How can a small helical binder hold on to a surface made mostly of loops, where aromatic rings lie among charged side chains? Covering a ring sheds water favorably, but covering a charge is costly unless it finds a partner. This is the problem posed by the target, a DUF427 domain-containing protein.

The target sequence, which may be a single domain of that protein, is: MFKPKPIPPQPDQESVWDYPRPPRLESSTQHIQVIFNQITIADSHRTYRVLETSHPPVYYIPPEDIQMEYLHQTPRQSFCEWKGTANYYTIQAGDRQEVNAAWFYSDPTHEFAALKNYVAFYPSRMDACYIDEEKVQPQPGDFYGGWITKNIVGPFKGSVDSWGW

The starting design is an 86-residue minibinder: MSKLYKLVMEFMNEKQREIFEEMMEQLESGELPADEDVKYVLQDMFEFVYHNIDGNEEAQKEFFEEAQEVLQKLFGEDAKVVLDEP

Modelled complex:
Amino acid sequence: MFKPKPIPPQPDQESVWDYPRPPRLESSTQHIQVIFNQITIADSHRTYRVLETSHPPVYYIPPEDIQMEYLHQTPRQSFCEWKGTANYYTIQAGDRQEVNAAWFYSDPTHEFAALKNYVAFYPSRMDACYIDEEKVQPQPGDFYGGWITKNIVGPFKGSVDSWGW
Amino acid sequence: MSKLYKLVMEFMNEKQREIFEEMMEQLESGELPADEDVKYVLQDMFEFVYHNIDGNEEAQKEFFEEAQEVLQKLFGEDAKVVLDEP
């Protein structure tokens, strides 16, 4: 009771409990797509992913691979001890708007300098996100923005239903 | 009533509150051992509330300070609340 138990990964899987803290930044050539209101707003093979204990990976996409006309910066900010101050975008396309549904670091810390201005999306706020054509399950809790695919095993932080009932 | 408790009552649903209160009661009585796994779960509960008060920096700071005190009381002076962010 009151105890998460890591799922042992198979050889083709990653356990989020094997990820480090402080987080590690890792380049990725996986095919990343973000669909919003039936529009492919991001399509990239050159992202970074952030790996942190208990969290599914978060993908950071270069602005050059994003249809930035749909992203509008807001005054919202948050502070990450490791990466610095996050800034947020509202996404607006057609009749759909998602307030503060993506974020970026305009002045990240030294260890995370490579993700400067790269954009991360909350998968729960999109029509769909894909990694190598696999549809992403959003990390529960809608705060952390982790991307869950079947090669990633938990349990995952953020689910209030998983507090060891 | 403490600030932390008021915010728990505001943002947790009935089942979440029952789990939180049971956990706190058992930790305070010593019935539940204060180990690393229990600390992780309690931090996850604190993070849930902390993130739900997003947009109110003063309330977040007060909650964080009180959560830090609670964690140190239950798990020792070297315990720190670790708040994960995007």

None of these binders has been made or assayed, so every structure and binding effect is a prediction. Each round mutates the running best and is compared with it.

What happens with F48->Y, which adds a hydroxyl to a ring on binder helix 3 that rests against target W163? Computed binding goes down, and the mutation is dropped. The variant cannot be placed reliably on the target, so no contacts explain the loss, though the longer side chain may fit poorly here.

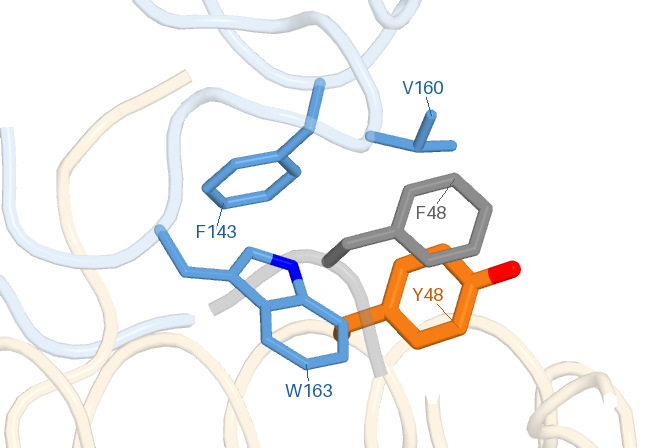
F48->Y is shown with target F143, V160 and W163, with the old side chain in gray, the new one in orange and target residues in blue. Throughout, dashed lines are the polar contacts of just the one model drawn; the description keeps to bonds found in a majority of the models.

What comes of combining L32->H, V38->A, V41->A and D54->V? The binder's loop residue L32 lies against target F2. On helix 3, V38 and V41 graze the same ring, and V41 also brushes target P4 and W163. D54, in another binder loop, forms a salt bridge with target R76.

Predicted binding is about unchanged, so the starting design stays. H32, A38 and A41 all meet target F2, while V54 has no lasting partner. Binder K80 and L83 pick up target E81, and other contacts come and go, so gains and losses may cancel.

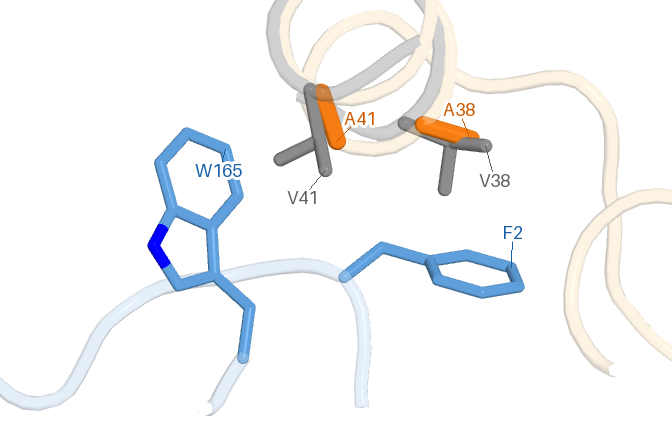
V41->A and V38->A are shown with target F2 and W165.

How does the binder respond to M12->N, L32->A, Y40->M and N52->F together? Its loop residues M12 and L32 touch target W163 and F2, respectively. On helix 3, Y40 lies against target W17, S54 and K157, and N52 just reaches target F143. The set is predicted to diminish binding and is discarded. No dependable pose emerges. Trimming several nonpolar contacts may be the cause, but no single mutation can be blamed.

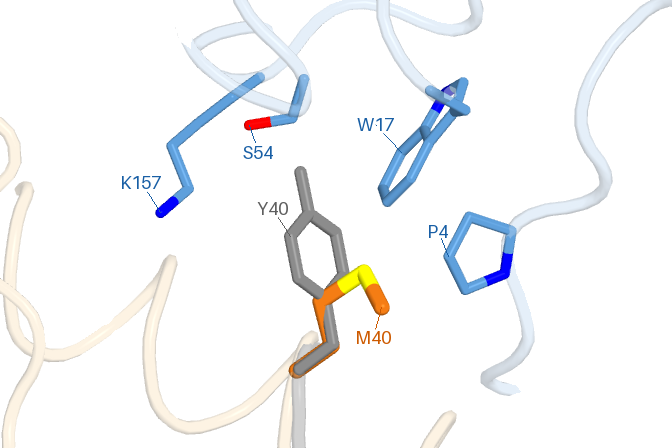
Y40->M is shown with target P4, W17, S54 and K157.

What about E47->R, N52->T, E85->Q and P86->L? On helix 3, E47 hydrogen-bonds to target Y144 and pairs with target K157, while N52 skims target F143. In the binder's tail, E85 touches target F79 and C80, and P86 rests on target W103 while its backbone bonds to target K83 and Y105. The result is a predicted loss, and the set is dropped. The binder's placement becomes uncertain. An arginine facing a lysine could be repelled, although this round does not isolate that effect.

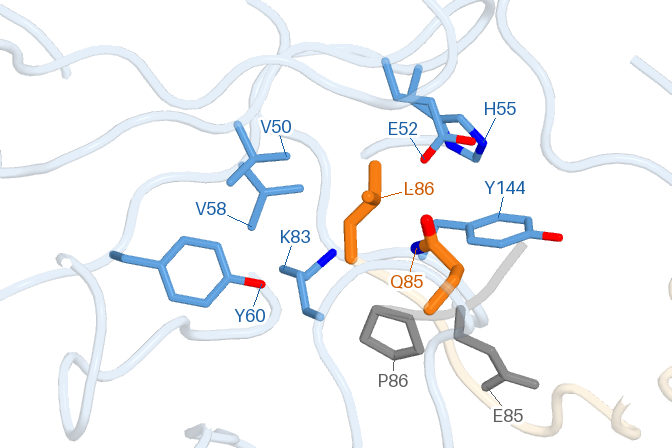
P86->L and E85->Q are shown with target residues including E52, H55, K83 and Y144.

What does V41->A do alone, shortening the helix 3 residue that brushes target F2, P4 and W163? The modelled interface deteriorates, with no clear pose, and valine stays. The second round tolerates this same mutation, so its companions there may have compensated for it.

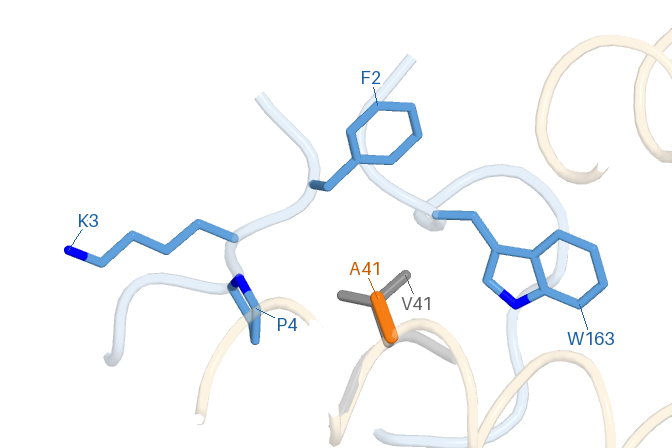
V41->A is shown with target F2, K3, P4 and W163.

And D54->M, which replaces the loop aspartate paired with target R76? It is predicted to diminish binding and is not kept. The model settles on no pose. Losing the salt bridge is a plausible cost, but cannot be the whole account, since the combination containing V54 loses it too and holds level.

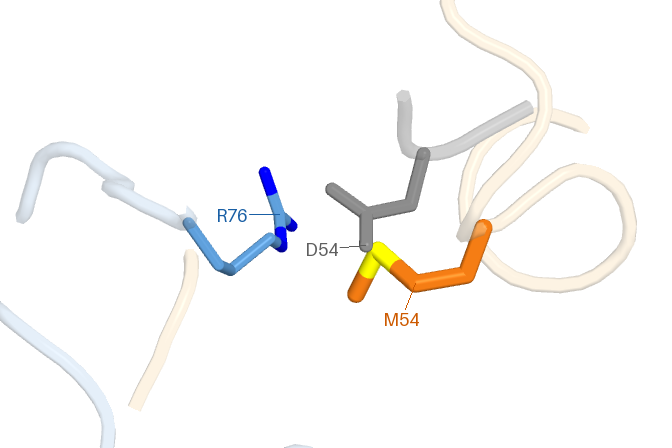
D54->M is shown with target R76.

What follows from M12->L, F48->H, Y50->F and E85->S? Binder M12 and F48 both contact target W163, Y50 on helix 3 has no consistent partner, and E85 in the tail lies against target F79 and C80.

Computed binding goes up, and all four mutations enter the running best. The binder shifts on the target. L12 leaves target W163 and H48 only grazes it, while F50 meets target F79. S85 hydrogen-bonds to target E81 and the backbone of target F79. Helix 2 gives up contacts, and binder E47 now reaches target W163 and the backbone of target G164. The gain may come from this reseating as a whole.

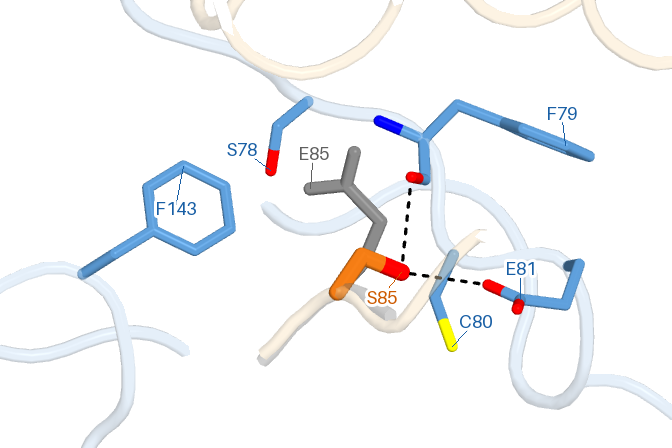
E85->S is shown with target S78, F79, C80, E81 and F143.

What is the effect of E47->L, at a helix 3 glutamate that now engages target Y144, K157, W163 and G164? The predicted loss is large, no reliable pose remains, and E47 stays. Leucine can supply neither the salt bridge nor the hydrogen bonds. Together with the earlier set containing arginine, this suggests that the spot calls for a negatively charged acceptor.

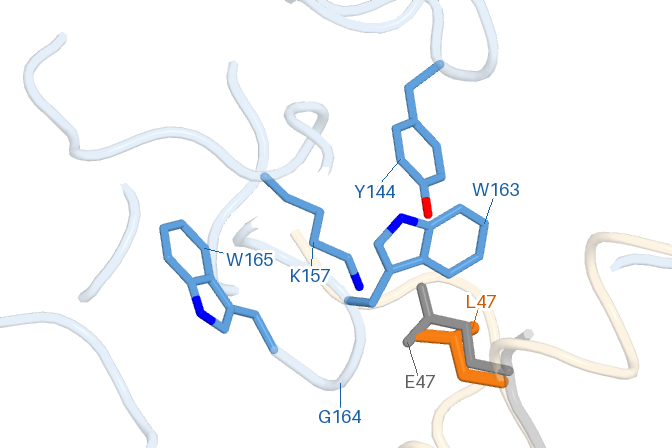
E47->L is shown with target Y144, K157, W163, G164 and W165.

What if F50->Y restores the original residue where helix 3 now touches target F79? Computed binding holds about steady, and the running best keeps F50. The tyrosine bonds to the backbone of target F79, while binder S85 loses its bond to target E81, which may amount to an even trade.

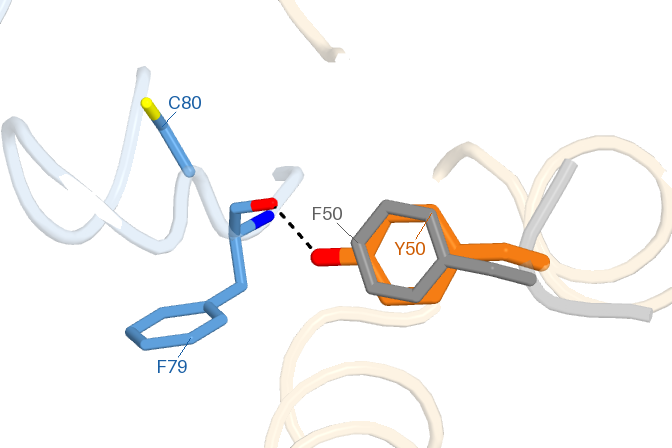
F50->Y is shown with target F79 and C80.

How does D44->M fare, on helix 3 where the aspartate lies against target W163? It is predicted to boost binding and is carried forward. Methionine keeps that contact, and hydrogen bonds appear from binder H51 to target W163 and, through backbone, between binder D84 and target Y144. A flexible nonpolar chain probably suits the indole ring better than a carboxylate that must shed water.

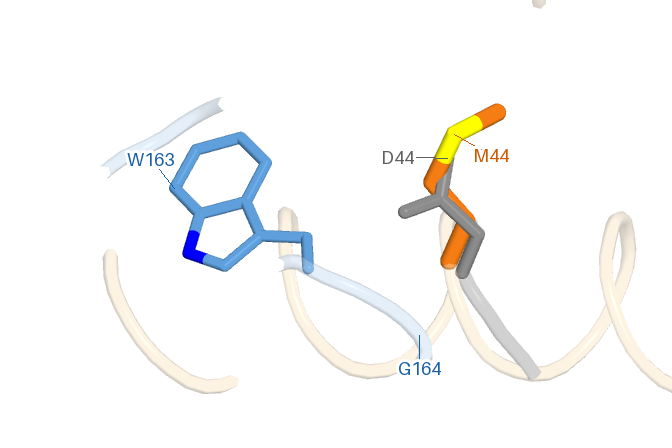
D44->M is shown with target W163 and G164.

What does K61->L bring on helix 4, where the lysine leans on target F79? Computed binding goes down, so lysine stays. Leucine still touches that ring, and binder S85 gains a backbone hydrogen bond with target E81, but binder H51 loses its hold on target W163. The branched side chain may nudge the binder enough to disturb another part of the interface.

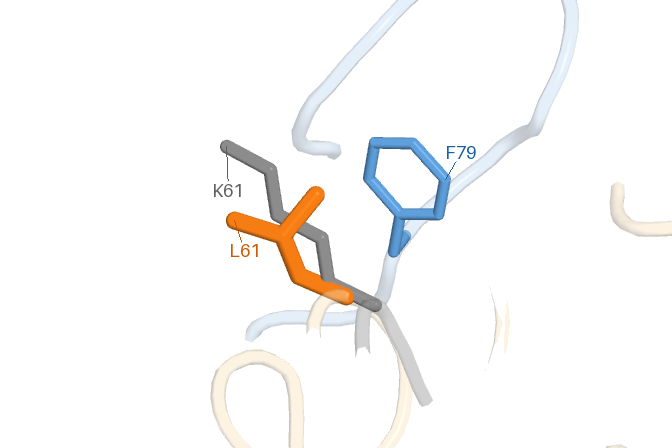
K61->L is shown with target F79.

What about L83->Y, at a tail residue that makes a backbone hydrogen bond with target E81? The modelled interface deteriorates sharply, leaving no trustworthy pose, and leucine is retained. A backbone contact does not explain such a side-chain preference, though the larger ring might change how the tail lies.

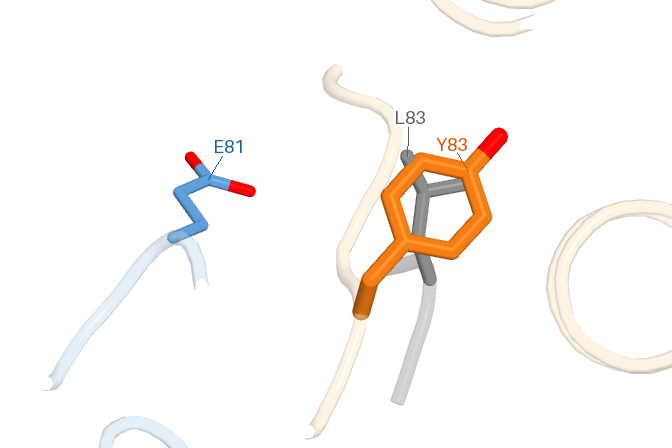
L83->Y is shown with target E81.

What happens when E57->A shortens a helix 4 residue that touches target Q77, S78 and F79 and hydrogen-bonds to target T85? There is a predicted gain, and A57 joins the running best. Alanine keeps all those neighbors except target T85, while binder Y40 and E47 lose contacts around target W163 and G164. The contacts alone do not account for the gain. Perhaps a small, helix-favoring residue sits close without the cost of burying a charge.

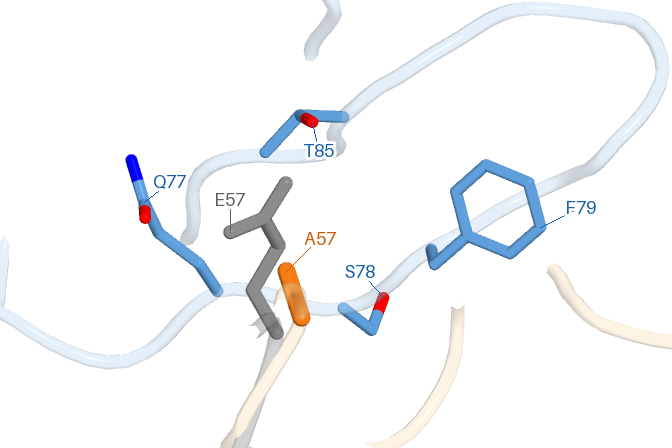
E57->A is shown with target Q77, S78, F79 and T85.

How does Y40->I play out, with this helix 3 tyrosine now lying against target M1, F2 and K3? It is predicted to diminish binding and is set aside. Isoleucine reaches only target F2, although binder E47 regains its bond to target G164. The smaller side chain probably covers too little surface.

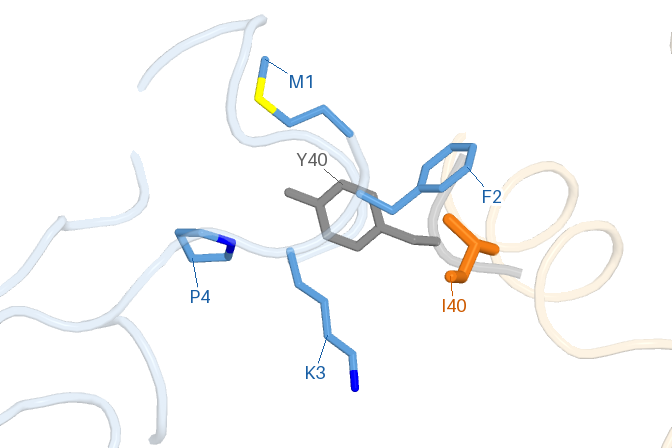
Y40->I is shown with target M1, F2, K3 and P4.

And D37->Y, one turn earlier on helix 3, where the aspartate touches target M1? Computed binding goes up by a wide margin, making this the running best. Y37 lies against target F2, as binder E36 now does too, while binder Y40 regains target G164 and binder E47 regains target W163. An aromatic partner for the phenylalanine likely helps seat the whole helix.

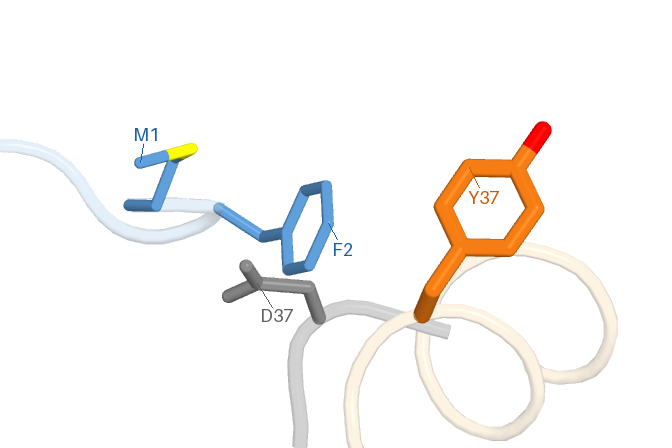
D37->Y is shown with target M1 and F2.

What does Y40->I do with Y37 in place, now that Y40 spans target F2 and G164? This time the predicted loss is large, and tyrosine stays. I40 touches only target F2, binder E36 and Y37 both lose that ring, and binder H51 loses its bond to target W163. A new contact between binder K15 and target D161 does not make up for it. Y40 seems to hold its neighbors in position.

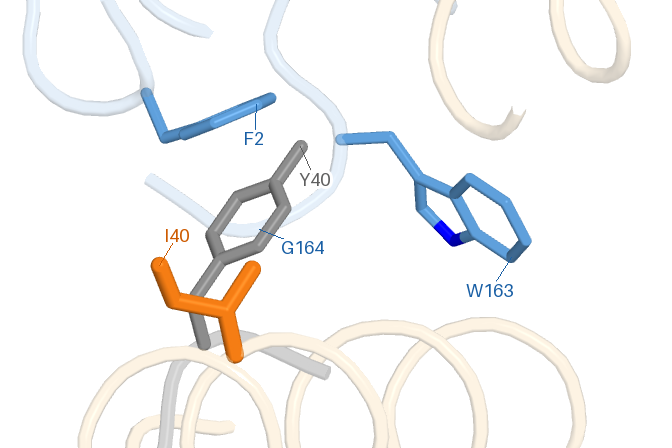
Y40->I is shown with target F2, W163 and G164.

The best design overall carries M12->L, D37->Y, D44->M, F48->H, Y50->F, E57->A and E85->S. It shows a large predicted gain over the start, and its interface is modelled with confidence.

Its sequence is: MSKLYKLVMEFLNEKQREIFEEMMEQLESGELPADEYVKYVLQMMFEHVFHNIDGNAEAQKEFFEEAQEVLQKLFGEDAKVVLDSP

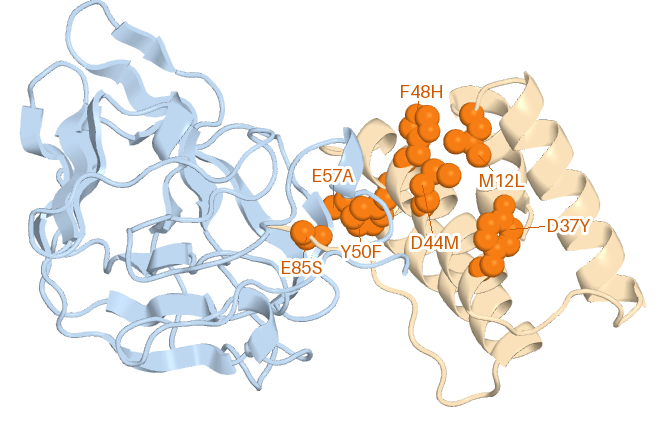
The final complex is shown with the target in pale blue, the binder in pale orange and side chains that differ from the start as orange spheres.

So what does this target want from a binder? The predictions favor a helix 3 that covers the target's rings, with tyrosines at binder positions 37 and 40 against target F2, a nonpolar methionine at 44 against target W163, and H51 among target F143, Y144 and W163. They favor an acid where it has a partner, above all binder E47 with target K157 and Y144. Binder D54 likewise pairs with target R76, and D84, never varied, with target R21 and K157.

On helix 4, the predictions prefer alanine at 57 beside target Q77 to F79, and lysine over leucine at 61. The tail completes the modelled interface, with S85 bonded to the backbone of target F79 and P86 on target W103. The changes to avoid are removing the acid at binder position 47, trading the ring at 40 for an aliphatic chain, shrinking 41 by itself, and placing tyrosine at 48 or 83. Added nonpolar surface is predicted to help only at particular positions, since methionine in place of aspartate brings a computed gain at 44 and a computed loss at 54.